Fitting an antibody Fv to a carboxymuconolactone decarboxylase-like protein

This site poses a problem of mixed chemistry: its helices and loops set acidic and basic side chains among small residues and nonpolar patches, and a binder has to accommodate them all at once. The target is a carboxymuconolactone decarboxylase-like domain-containing protein from Rhizodiscina lignyota.

Target sequence: MRLEYTPPNAEDYPPDVQPLVKEITAQRATKGVPLGPLYQTLLISPTFAEPWYRFMQTVRYNSAVPTVYRELSMCRVGAINGAAYEWAHHCPLMIKAGVSEEGAETVRTAARGEAGEGRGLTKEQWTVLRYCDAVSDLKVDDKIFSEMKDLFEGDDKKCLELTMTITSYNAVARFLRAVDVAEMQHVEVGKGTIQHL

Starting Fv: VH: EVQLVESGGGLVKPGGSLRLSCAASGYSISKHLTHWVRQAPGKGLEWIGYINADDGYTHYNEKFKTRFTISVDKAKNSAYLQMNSLRAEDTAVYYCTRMSIDIAILDYWGQGTLVTVSS VL: DIQMTQSPSSLSASVGDRVTITCRASEDVLIYVAWYQQKPGKVPKLLIYDASNLFTGVPSRFSGTGSGTDYTLTISSLQPEDVATYFCQQDYLYPFTFGQGTKLEIK

Modelled complex:
């Protein structure tokens, strides 16, 4: 960790920040659970933490994108950016949503920008993986975008929301690595322990 | 209007086989995972496995993997549970249930079909 | 496998009472706990998912809380139609596992 964590509990914050901290912890549905390392970091600047929190709540809990595709894209972003924290949290959810165990290994290990089929992923899951890589590498073209759009039967809302999921998780992955949040920068993707955010 | 209807339960002798059906209506099974769960009399619920109807991928509870097979017929919008080498402890009500595509939860359940394994 | 230990096994309460049912996981399931209602001779019905989210069409008197290993279902004001068996389930890791159930009766 390259910065100093702020306190884990709301009562240790300035009075004008305490309402935001209480709101963040209340979203976990468990009273008394302290802030995780990500928000203990973001709250060095409450001005940046608040809009980040509200945006990421939307990405995580208020999307029309099927869970399997959201979680696959979050896992893939973690794998390609070396963000073991993101992988450890989202891999179980991707498997729960129906990605095979072989498919999860493919999401972890496929070469960046690789085109493929089989290896435990459906055609649709491969499309999401390739689109995730293209967004992350700034290599989206009309072909891959059209393939992704066909996956959602032309639904612009789902297309937008998947794209925003990928871009926002790239921001998260880069932030976690840059600041070394929870000392995960040196942990291999797929080898770390899960920590609460 | 989402509905799942199980059928094919009945009395069978130990060592026998039985095929249960799960007919889905109000949605396409190709878009969702179909799970099987059982409930022995006076006991809790026990997860058996699922099928992804899109590619036929199956995942099983290891307890059942060698004796039970889940399959699908997309044209009939139906899933099946083939049970072989049945034992008395397999006596239960068998449910099919859908995992929602949006939030990955078991949101709709069938009424169940009773399987009785006895001599 | 993750064990789900539910308590109490049975419960008797009066209409209008606040009812709580607890469920403990043998290991951390984060928030991935669902609650089901099963009336006699009826299908299981989803009430709560992800520990605290009310499923569509479920009355607001039902609520859930918890994280980690400890989870609670609450009925704020018991109604006669709430007579059922209630199950918790973890849906974090396969195999999915269920609590043994809580039978709720009206006095």
């Amino acid at each position: 960790m390259r910065l100093e964590y702020t306190p884990p509990n709301a009562e240790d914050y300035p009075p004008d920040v305490q309402p935001l901290v209480k709101e963040i912890t209340a979203q976990r549905a468990t009273k008394g659970v302290p802030l995780g390392p990500l928000y203990q970091t973001l709250l060095i600047s409450p001005t940046f933490a608040e809009p980040w929190y509200r945006f990421m709540q939307t990405v995580r809990y208020n999307s029309a994108v099927p869970t399997v595709y959201r979680e696959l894209s979050m896992c893939r972003v973690g794998a390609i950016n070396g963000a073991a924290y993101e992988w450890a949290h989202h891999c179980p959810l991707m498997i729960k949503a129906g990605v095979s165990e072989e498919g999860a290994e493919t999401v972890r290990t496929a070469a960046r920008g690789e085109a493929g089929e089989g290896r435990g992923l459906t055609k649709e899951q491969w499309t999401v993986l390739r689109y995730c890589d293209a967004v992350s590498d700034l290599k989206v073209d009309d072909k891959i975008f059209s393939e992704m759009k066909d996956l959602f039967e032309g639904d612009d809302k789902k297309c937008l929301e998947l794209t925003m999921t990928i871009t926002s998780y790239n921001a998260v992955a880069r932030f976690l690595r840059a600041v070394d949040v929870a000392e995960m920068q040196h942990v291999e993707v797929g080898k770390g322990t899960i920590q609460h955010l | 209007e989402v509905q799942l209807v199980e059928s094919g339960g009945g009395l069978v002798k130990p060592g026998g086989s039985l095929r249960l059906s799960c007919a889905a209506s109000g949605y396409s099974i190709s878009k969702h995972l179909t799970h099987w769960v059982r409930q022995a009399p006076g006991k809790g619920l026990e997860w058996i496995g699922y099928i992804n109807a899109d590619d036929g991928y199956t995942h099983y509870n290891e307890k059942f993997k060698t004796r039970f097979t889940i399959s699908v017929d997309k044209a009939k919008n139906s899933a099946y549970l083939q049970m072989n080498s049945l034992r008395a402890e397999d006596t239960a009500v068998y449910y099919c249930t859908r995992m929602s595509i949006d939030i990955a939860i078991l949101d709709y359940w069938g009424q169940g079909t009773l399987v009785t394994v006895s001599s | 496998d993750i064990q789900m230990t539910q308590s109490p096994s049975s419960l008797s309460a009066s209409v209008g009472d606040r009812v709580t049912i607890t469920c403990r996981a043998s290991e951390d399931v984060l928030i991935y706990v669902a609650w089901y209602q099963q009336k006699p001779g009826k299908v299981p019905k989803l009430l709560i998912y992800d520990a605290s989210n009310l499923f569509t069409g479920v009355p607001s008197r039902f609520s859930g809380t918890g994280s980690g290993t400890d989870y609670t279902l609450t009925i704020s004001s018991l109604q006669p139609e709430d007579v059922a068996t209630y199950f918790c389930q973890q849906d974090y890791l396969y195999p999915f596992t269920f609590g043994q159930g809580t039978k709720l009766e009206i006095k």

Every structure and every verdict on binding here comes from computation, not measurement. Numbering runs sequentially along each chain rather than by an antibody convention. Each trial modifies the current lead, the best design so far, beginning with the starting Fv.

Trial 1. Heavy-chain Lys31→His in CDR-H1 is paired with Tyr57→Leu in CDR-H2. The lysine forms a salt bridge with target Glu153, and the tyrosine rests against target Ser100. What the pair produces is much weaker predicted binding, with no reliable placement on the target. A mostly neutral histidine would be a poor partner for the glutamate, but the loss of the aromatic ring could matter too.

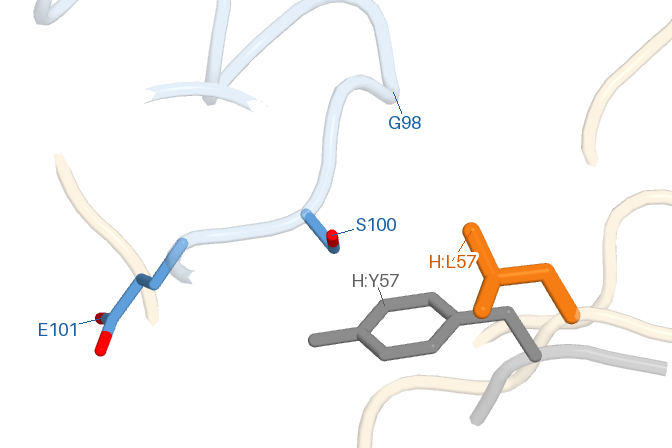
Heavy-chain Tyr57→Leu near target Gly98, Ser100 and Glu101, with the old side chain gray, the new one orange and target residues blue. These views use one predicted model apiece and draw its polar contacts as dashes; some don't hold up in repeat predictions, and the text doesn't count them.

Trial 2. Heavy-chain Tyr57→Trp enlarges the ring against target Ser100, while light-chain Leu30→Gln replaces a CDR-L1 residue that grazes target His89, Ile194 and His196. This is likely a large setback. Both new residues keep the old contacts and some appear elsewhere, but the bridge from heavy-chain Lys31 to target Glu153 disappears. That loss may contribute, though it cannot be traced to either substitution.

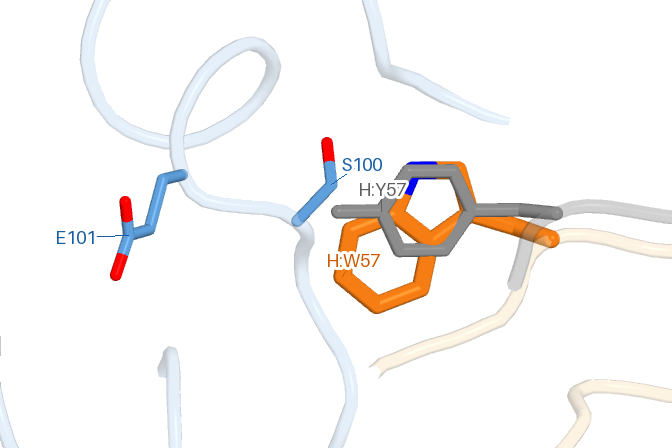
Heavy-chain Tyr57→Trp beside target Ser100 and Glu101.

Trial 3. Light-chain Asp50→Gln alters a CDR-L2 residue at the fringe of target Lys96. Computed against the current lead, the outcome is essentially flat for binding. The glutamine brushes target Tyr61 instead, and heavy-chain Asp102 gains a backbone hydrogen bond to target Arg70. The charge at position 50 seems dispensable, and the starting Fv remains the lead.

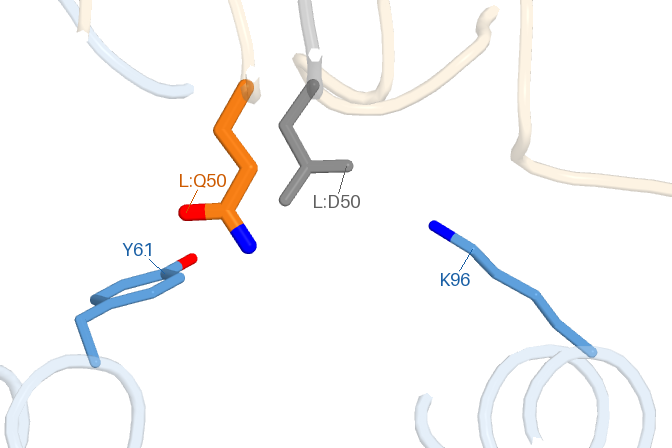
Light-chain Asp50→Gln with target Tyr61 and Lys96.

Trial 4. Heavy-chain Asp55→Lys reverses a CDR-H2 charge lying against target Thr122, and Met99→Tyr replaces a CDR-H3 residue that just reaches target Lys96 and Ala97. The variant shows far poorer predicted binding, and its docking is uncertain. The long cation might fit badly, or the tyrosine hydroxyl might lack room or a partner.

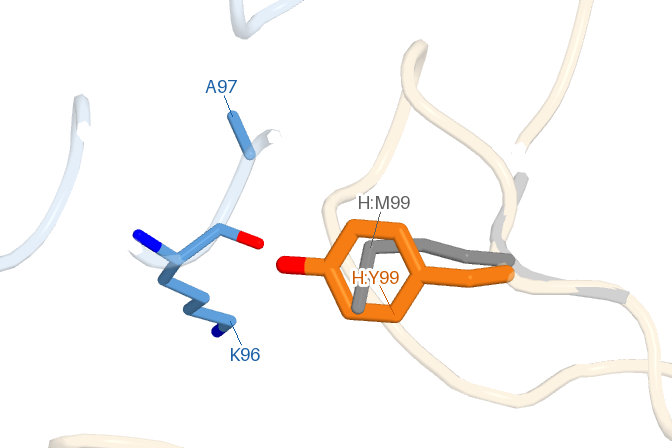
Heavy-chain Met99→Tyr laid onto the earlier design's pose, with target Lys96 and Ala97.

Trial 5. Heavy-chain Asp54→Asn changes a CDR-H2 carboxylate that sits close to target Glu124. What this substitution produces is tighter modelled binding, and the variant becomes the current lead. The asparagine settles against target Thr122. Since an amide keeps nearly the same shape without the charge, relief of repulsion from the glutamate is the natural explanation.

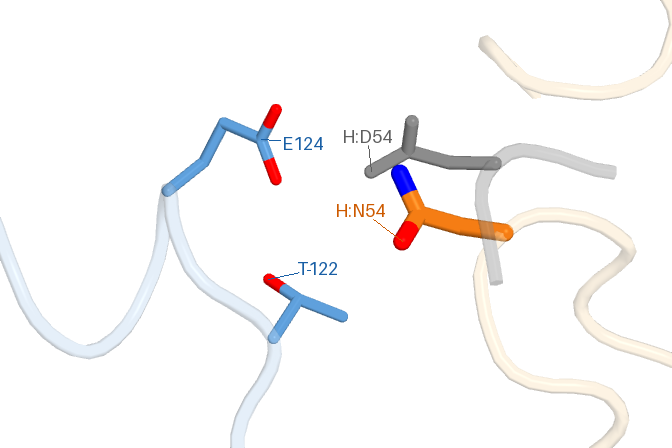
Heavy-chain Asp54→Asn beside target Thr122 and Glu124.

Trial 6. Heavy-chain Ser28→Thr in CDR-H1 and Ile105→Val in CDR-H3 involve residues with no persistent target contact. The pair is likely an improvement, and both are carried forward. Neither new residue engages the target, while heavy-chain Leu33 eases away from target Gly98 and light-chain Phe96 from target Lys96. The contacts do not explain the gain.

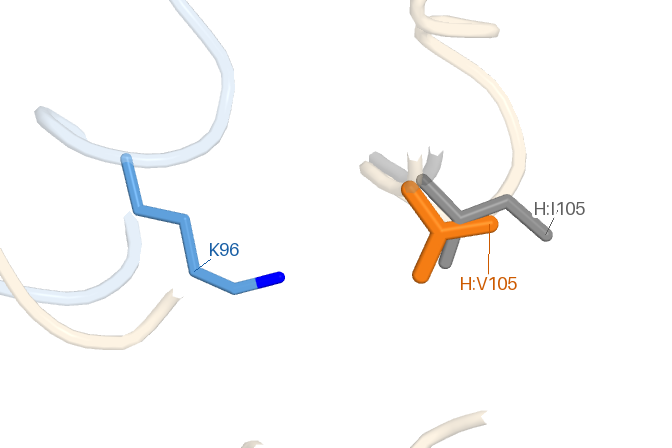
Heavy-chain Ile105→Val, with target Lys96.

Trial 7. Heavy-chain Ala104→Gln and Val105→Tyr enlarge neighbouring CDR-H3 residues. The alanine nestles against target Thr67 and Ala97, whereas the valine has no regular partner. Computed against the current lead, the outcome is strongly negative for binding, leaving no trustworthy complex. Crowding where only a methyl group sat is plausible, although the tyrosine may share responsibility.

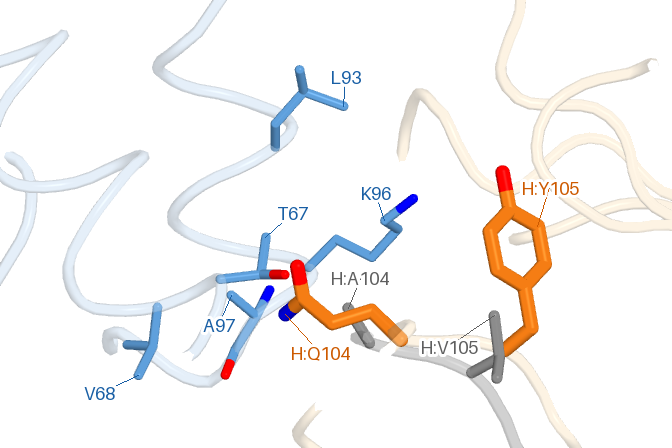
Heavy-chain Ala104→Gln and Val105→Tyr with target Thr67, Val68, Leu93, Lys96 and Ala97.

Trial 8. Heavy-chain Asn54→Pro comes with Ile103→His in CDR-H3. In the current lead the asparagine touches target Thr122 and hydrogen-bonds to Glu124, and the isoleucine skims target Thr67. The variant shows roughly unchanged predicted binding and is not kept. Proline makes no lasting contact, histidine lightly meets target Tyr61, Thr67 and Lys96, and CDR-H3 rearranges its backbone bonds. Unless the histidine compensates, shedding the charge at 54 may matter more than the amide's hydrogen bond.

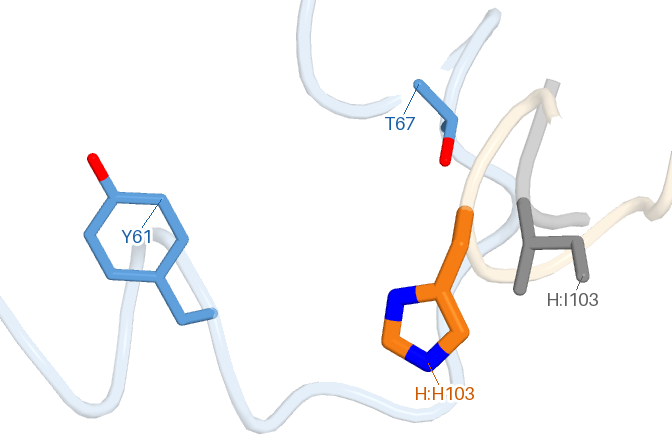
Heavy-chain Ile103→His near target Tyr61 and Thr67.

Trial 9. Heavy-chain Asp55→Asn and Met99→Phe revisit the aspartate against target Thr122 and the methionine, now only glancing off target Lys96. What they produce is tighter predicted binding, and both join the current lead. Asn55 keeps the threonine contact, and Phe99 presses against target Lys96 and Ala97. Heavy-chain Asp102 also gains contact with target Pro66 and light-chain Ser52 hydrogen-bonds to target Arg28, though light-chain Asp91 loses some packing on Lys96. A ring without a hydroxyl may fill the space well, and a compact amide may suit the neighbourhood of Glu124, but their shares cannot be separated.

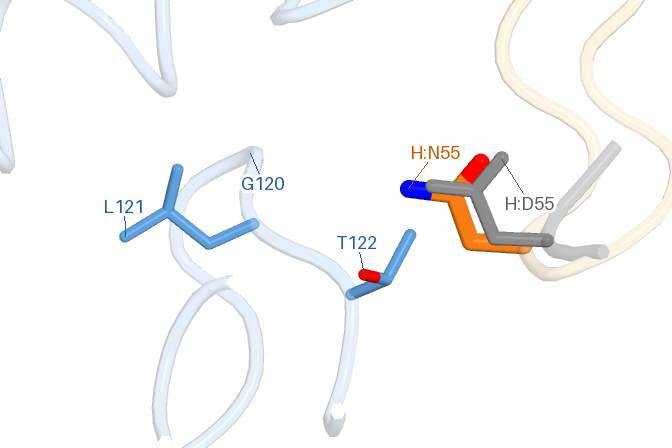
Heavy-chain Asp55→Asn beside target Gly120, Leu121 and Thr122.

Trial 10. Light-chain Tyr32→Arg replaces a CDR-L1 ring lying over target Leu93 and Lys96, and Asn53→Leu replaces a CDR-L2 amide hydrogen-bonded to target Arg28. This is likely a major setback, with no dependable binding mode. Either could be responsible: arginine brings positive charge toward the lysine, and a leucine side chain cannot hydrogen-bond.

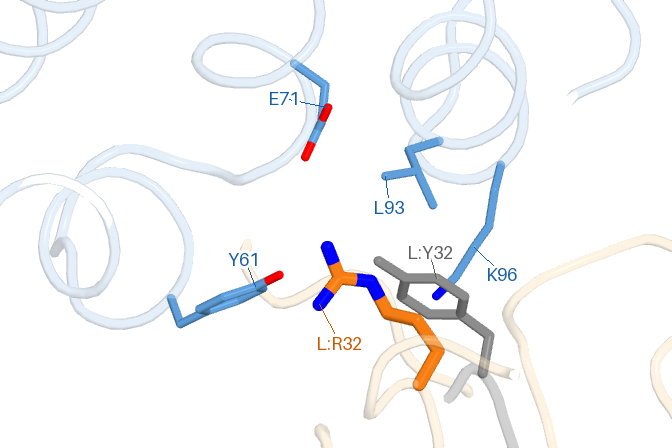
Light-chain Tyr32→Arg with target Tyr61, Glu71, Leu93 and Lys96.

Trial 11. Heavy-chain Leu33→Thr alters a CDR-H1 residue in marginal contact with target Ala97 and Gly98. Computed against the current lead, the outcome is sharply negative for binding, and the Fv finds no convincing position. Such light contacts hardly account for this, so perhaps the leucine's shape supports the neighbouring loops.

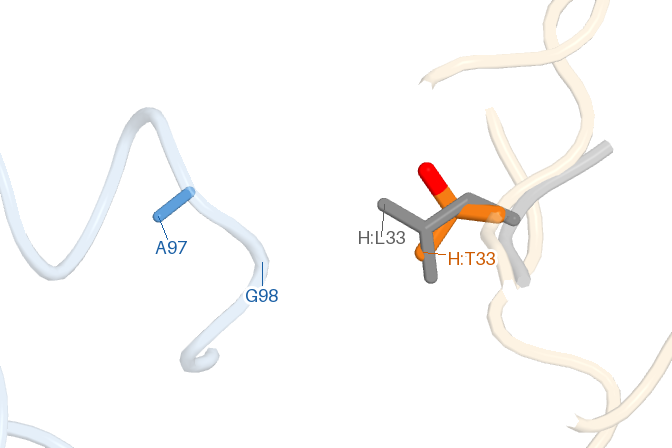
Heavy-chain Leu33→Thr near target Ala97 and Gly98.

Trial 12. Heavy-chain Ala104→Lys is tried alone. The alanine fits against target Thr67 and Ala97 and makes a backbone hydrogen bond with Lys96. The variant shows much poorer predicted binding and no credible pose. As with glutamine, a long side chain probably overfills the space, here also bringing a like charge near Lys96.

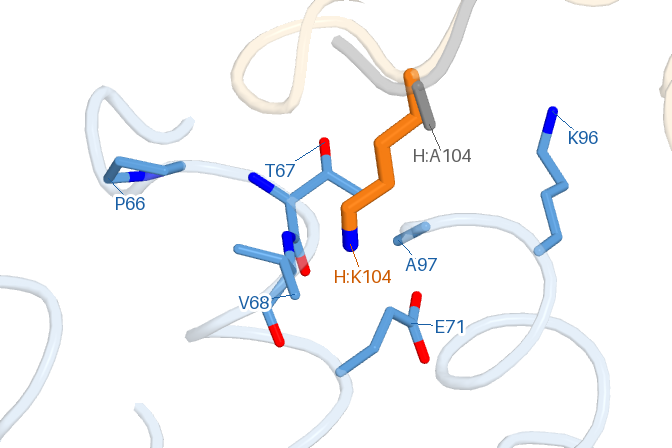
Heavy-chain Ala104→Lys laid onto the earlier design's pose, with target Pro66, Thr67, Val68, Glu71, Lys96 and Ala97.

Trial 13. Heavy-chain Leu33→Tyr and Ala104→Ser change the leucine bordering target Ala97 and Gly98 and the alanine against target Thr67 and Ala97. What results is far weaker modelled binding, with the complex poorly defined. Serine is small, so bulk at 104 is an unlikely cause. Its hydroxyl may be unwelcome, or position 33 may take tyrosine no better than threonine.

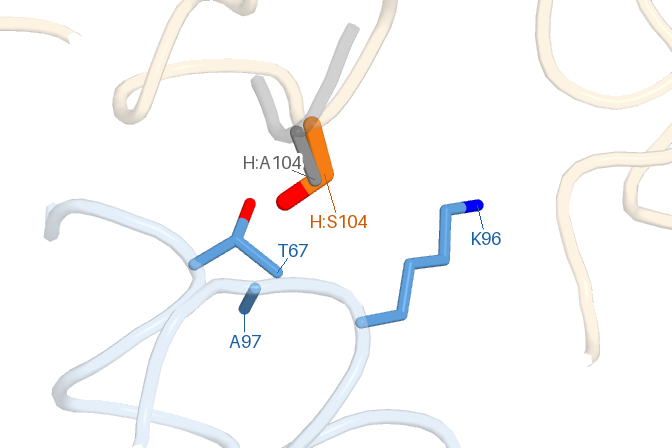
Heavy-chain Ala104→Ser with target Thr67, Lys96 and Ala97.

Trial 14. Heavy-chain Asn55→Tyr accompanies Asp102→Tyr in CDR-H3. The asparagine contacts target Thr122, while the aspartate lies against target Pro66 and forms backbone hydrogen bonds with Thr67. The pair is likely a severe setback, and no pose can be trusted. A large ring could disturb the close backbone approach at 102 or crowd position 55.

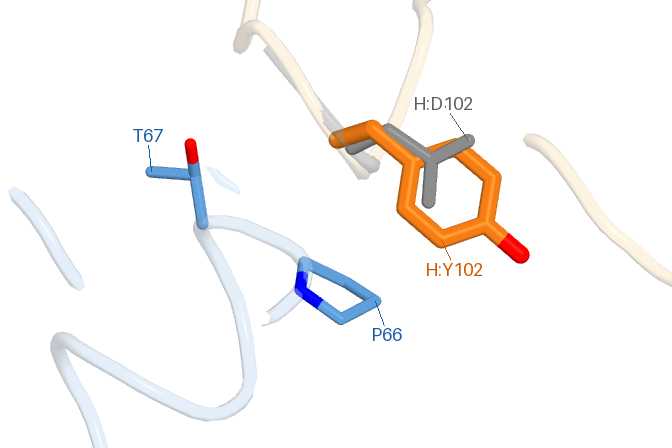
Heavy-chain Asp102→Tyr laid onto the earlier design's pose, with target Pro66 and Thr67.

Trial 15. Light-chain Asp91→Asn neutralizes a CDR-L3 residue that holds target Lys96 through a salt bridge and a backbone hydrogen bond. Computed against the current lead, the outcome is heavily negative for binding. The hydrogen bond survives, but the bridge goes, along with packing at target Pro66, Ala97 and Arg28. With shape almost conserved, the charge itself appears to anchor the interface. The same chemical swap that helps beside a glutamate hurts beside a lysine.

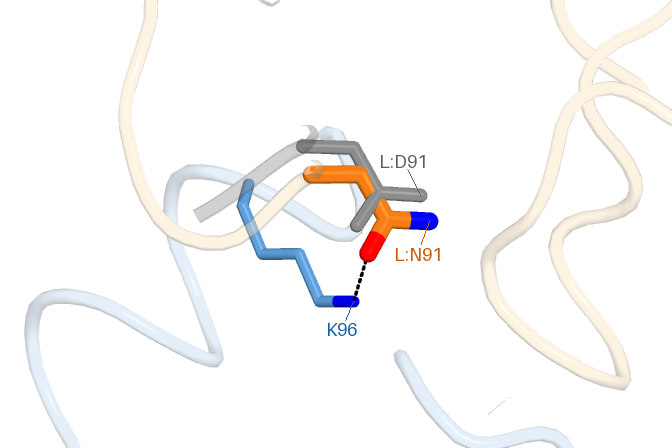
Light-chain Asp91→Asn and target Lys96.

Trial 16. Light-chain Tyr94→Gln and Phe96→Glu replace two CDR-L3 rings. The tyrosine covers target Ile95 and Lys96 and hydrogen-bonds to the lysine's backbone, while the phenylalanine only brushes that lysine. The variant shows far poorer predicted binding, without a well-defined docking arrangement. Offering Lys96 another carboxylate apparently cannot make up for the lost aromatic surface.

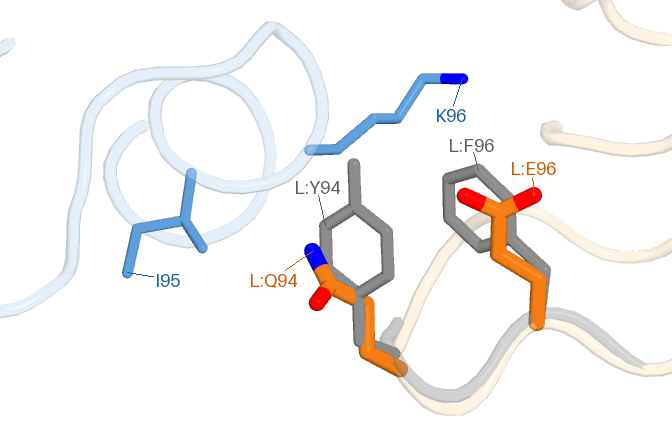
Light-chain Tyr94→Gln and Phe96→Glu laid onto the earlier design's pose, with target Ile95 and Lys96.

Trial 17. Heavy-chain Tyr57→His puts a smaller ring in place of the one against target Ser100. What it produces is practically unaltered predicted binding, and it is not adopted. Histidine keeps the serine contact, though light-chain Ile31, Asp50 and Ser52 let go of target Arg28. A modest ring seems sufficient here, and those arginine contacts look expendable.

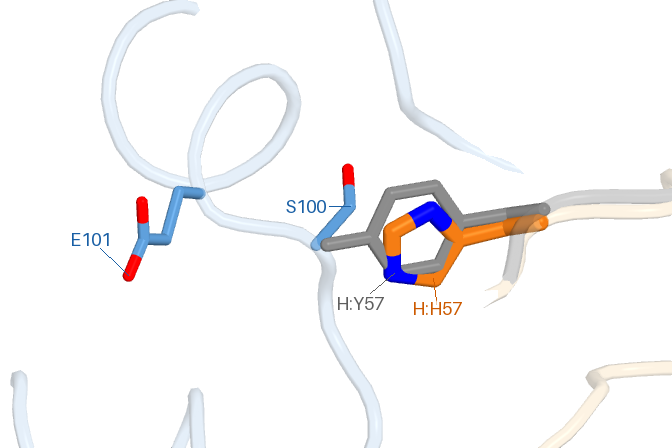
Heavy-chain Tyr57→His beside target Ser100 and Glu101.

The best design is the lead from trial 9, carrying heavy-chain Ser28→Thr, Asp54→Asn, Asp55→Asn, Met99→Phe and Ile105→Val. Its interface is modelled with confidence, and it is predicted to bind far better than the starting Fv.

Final Fv: VH: EVQLVESGGGLVKPGGSLRLSCAASGYTISKHLTHWVRQAPGKGLEWIGYINANNGYTHYNEKFKTRFTISVDKAKNSAYLQMNSLRAEDTAVYYCTRFSIDIAVLDYWGQGTLVTVSS VL: DIQMTQSPSSLSASVGDRVTITCRASEDVLIYVAWYQQKPGKVPKLLIYDASNLFTGVPSRFSGTGSGTDYTLTISSLQPEDVATYFCQQDYLYPFTFGQGTKLEIK

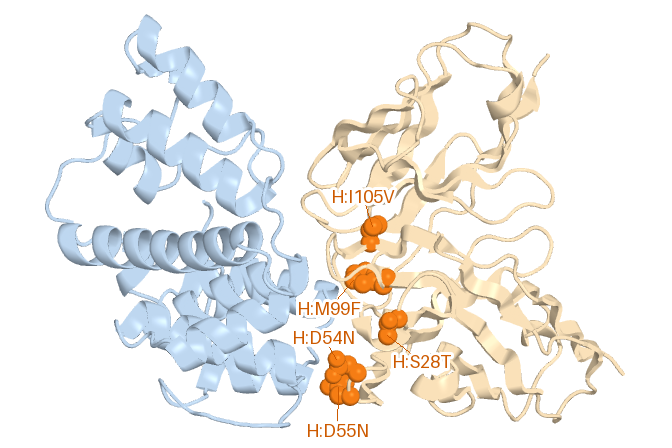
The whole final complex, with the target pale blue, the binder pale orange and side chains that differ from the start as orange spheres.

The predictions favor a binder built around target Lys96, with a carboxylate at light-chain 91 to pair with it. Aromatic residues at light-chain 32, 92 and 94 and heavy-chain 99 cover the helix from Pro92 to Ala97, although none is tested alone. Heavy-chain Ile101 and Asp102 make backbone hydrogen bonds along target Thr67 and Val68, with little Ala104 fitting close beside them.

Near target Thr122 and Glu124, the predictions favor compact neutral residues at heavy-chain 54 and probably 55. They also support keeping heavy-chain Leu33, the bridge from heavy-chain Lys31 to target Glu153, and tyrosine or histidine at heavy-chain 57. They argue against an acid facing Glu124, a long side chain at heavy-chain 104, and removing the negative charge or aromatic cover that CDR-L3 gives to Lys96.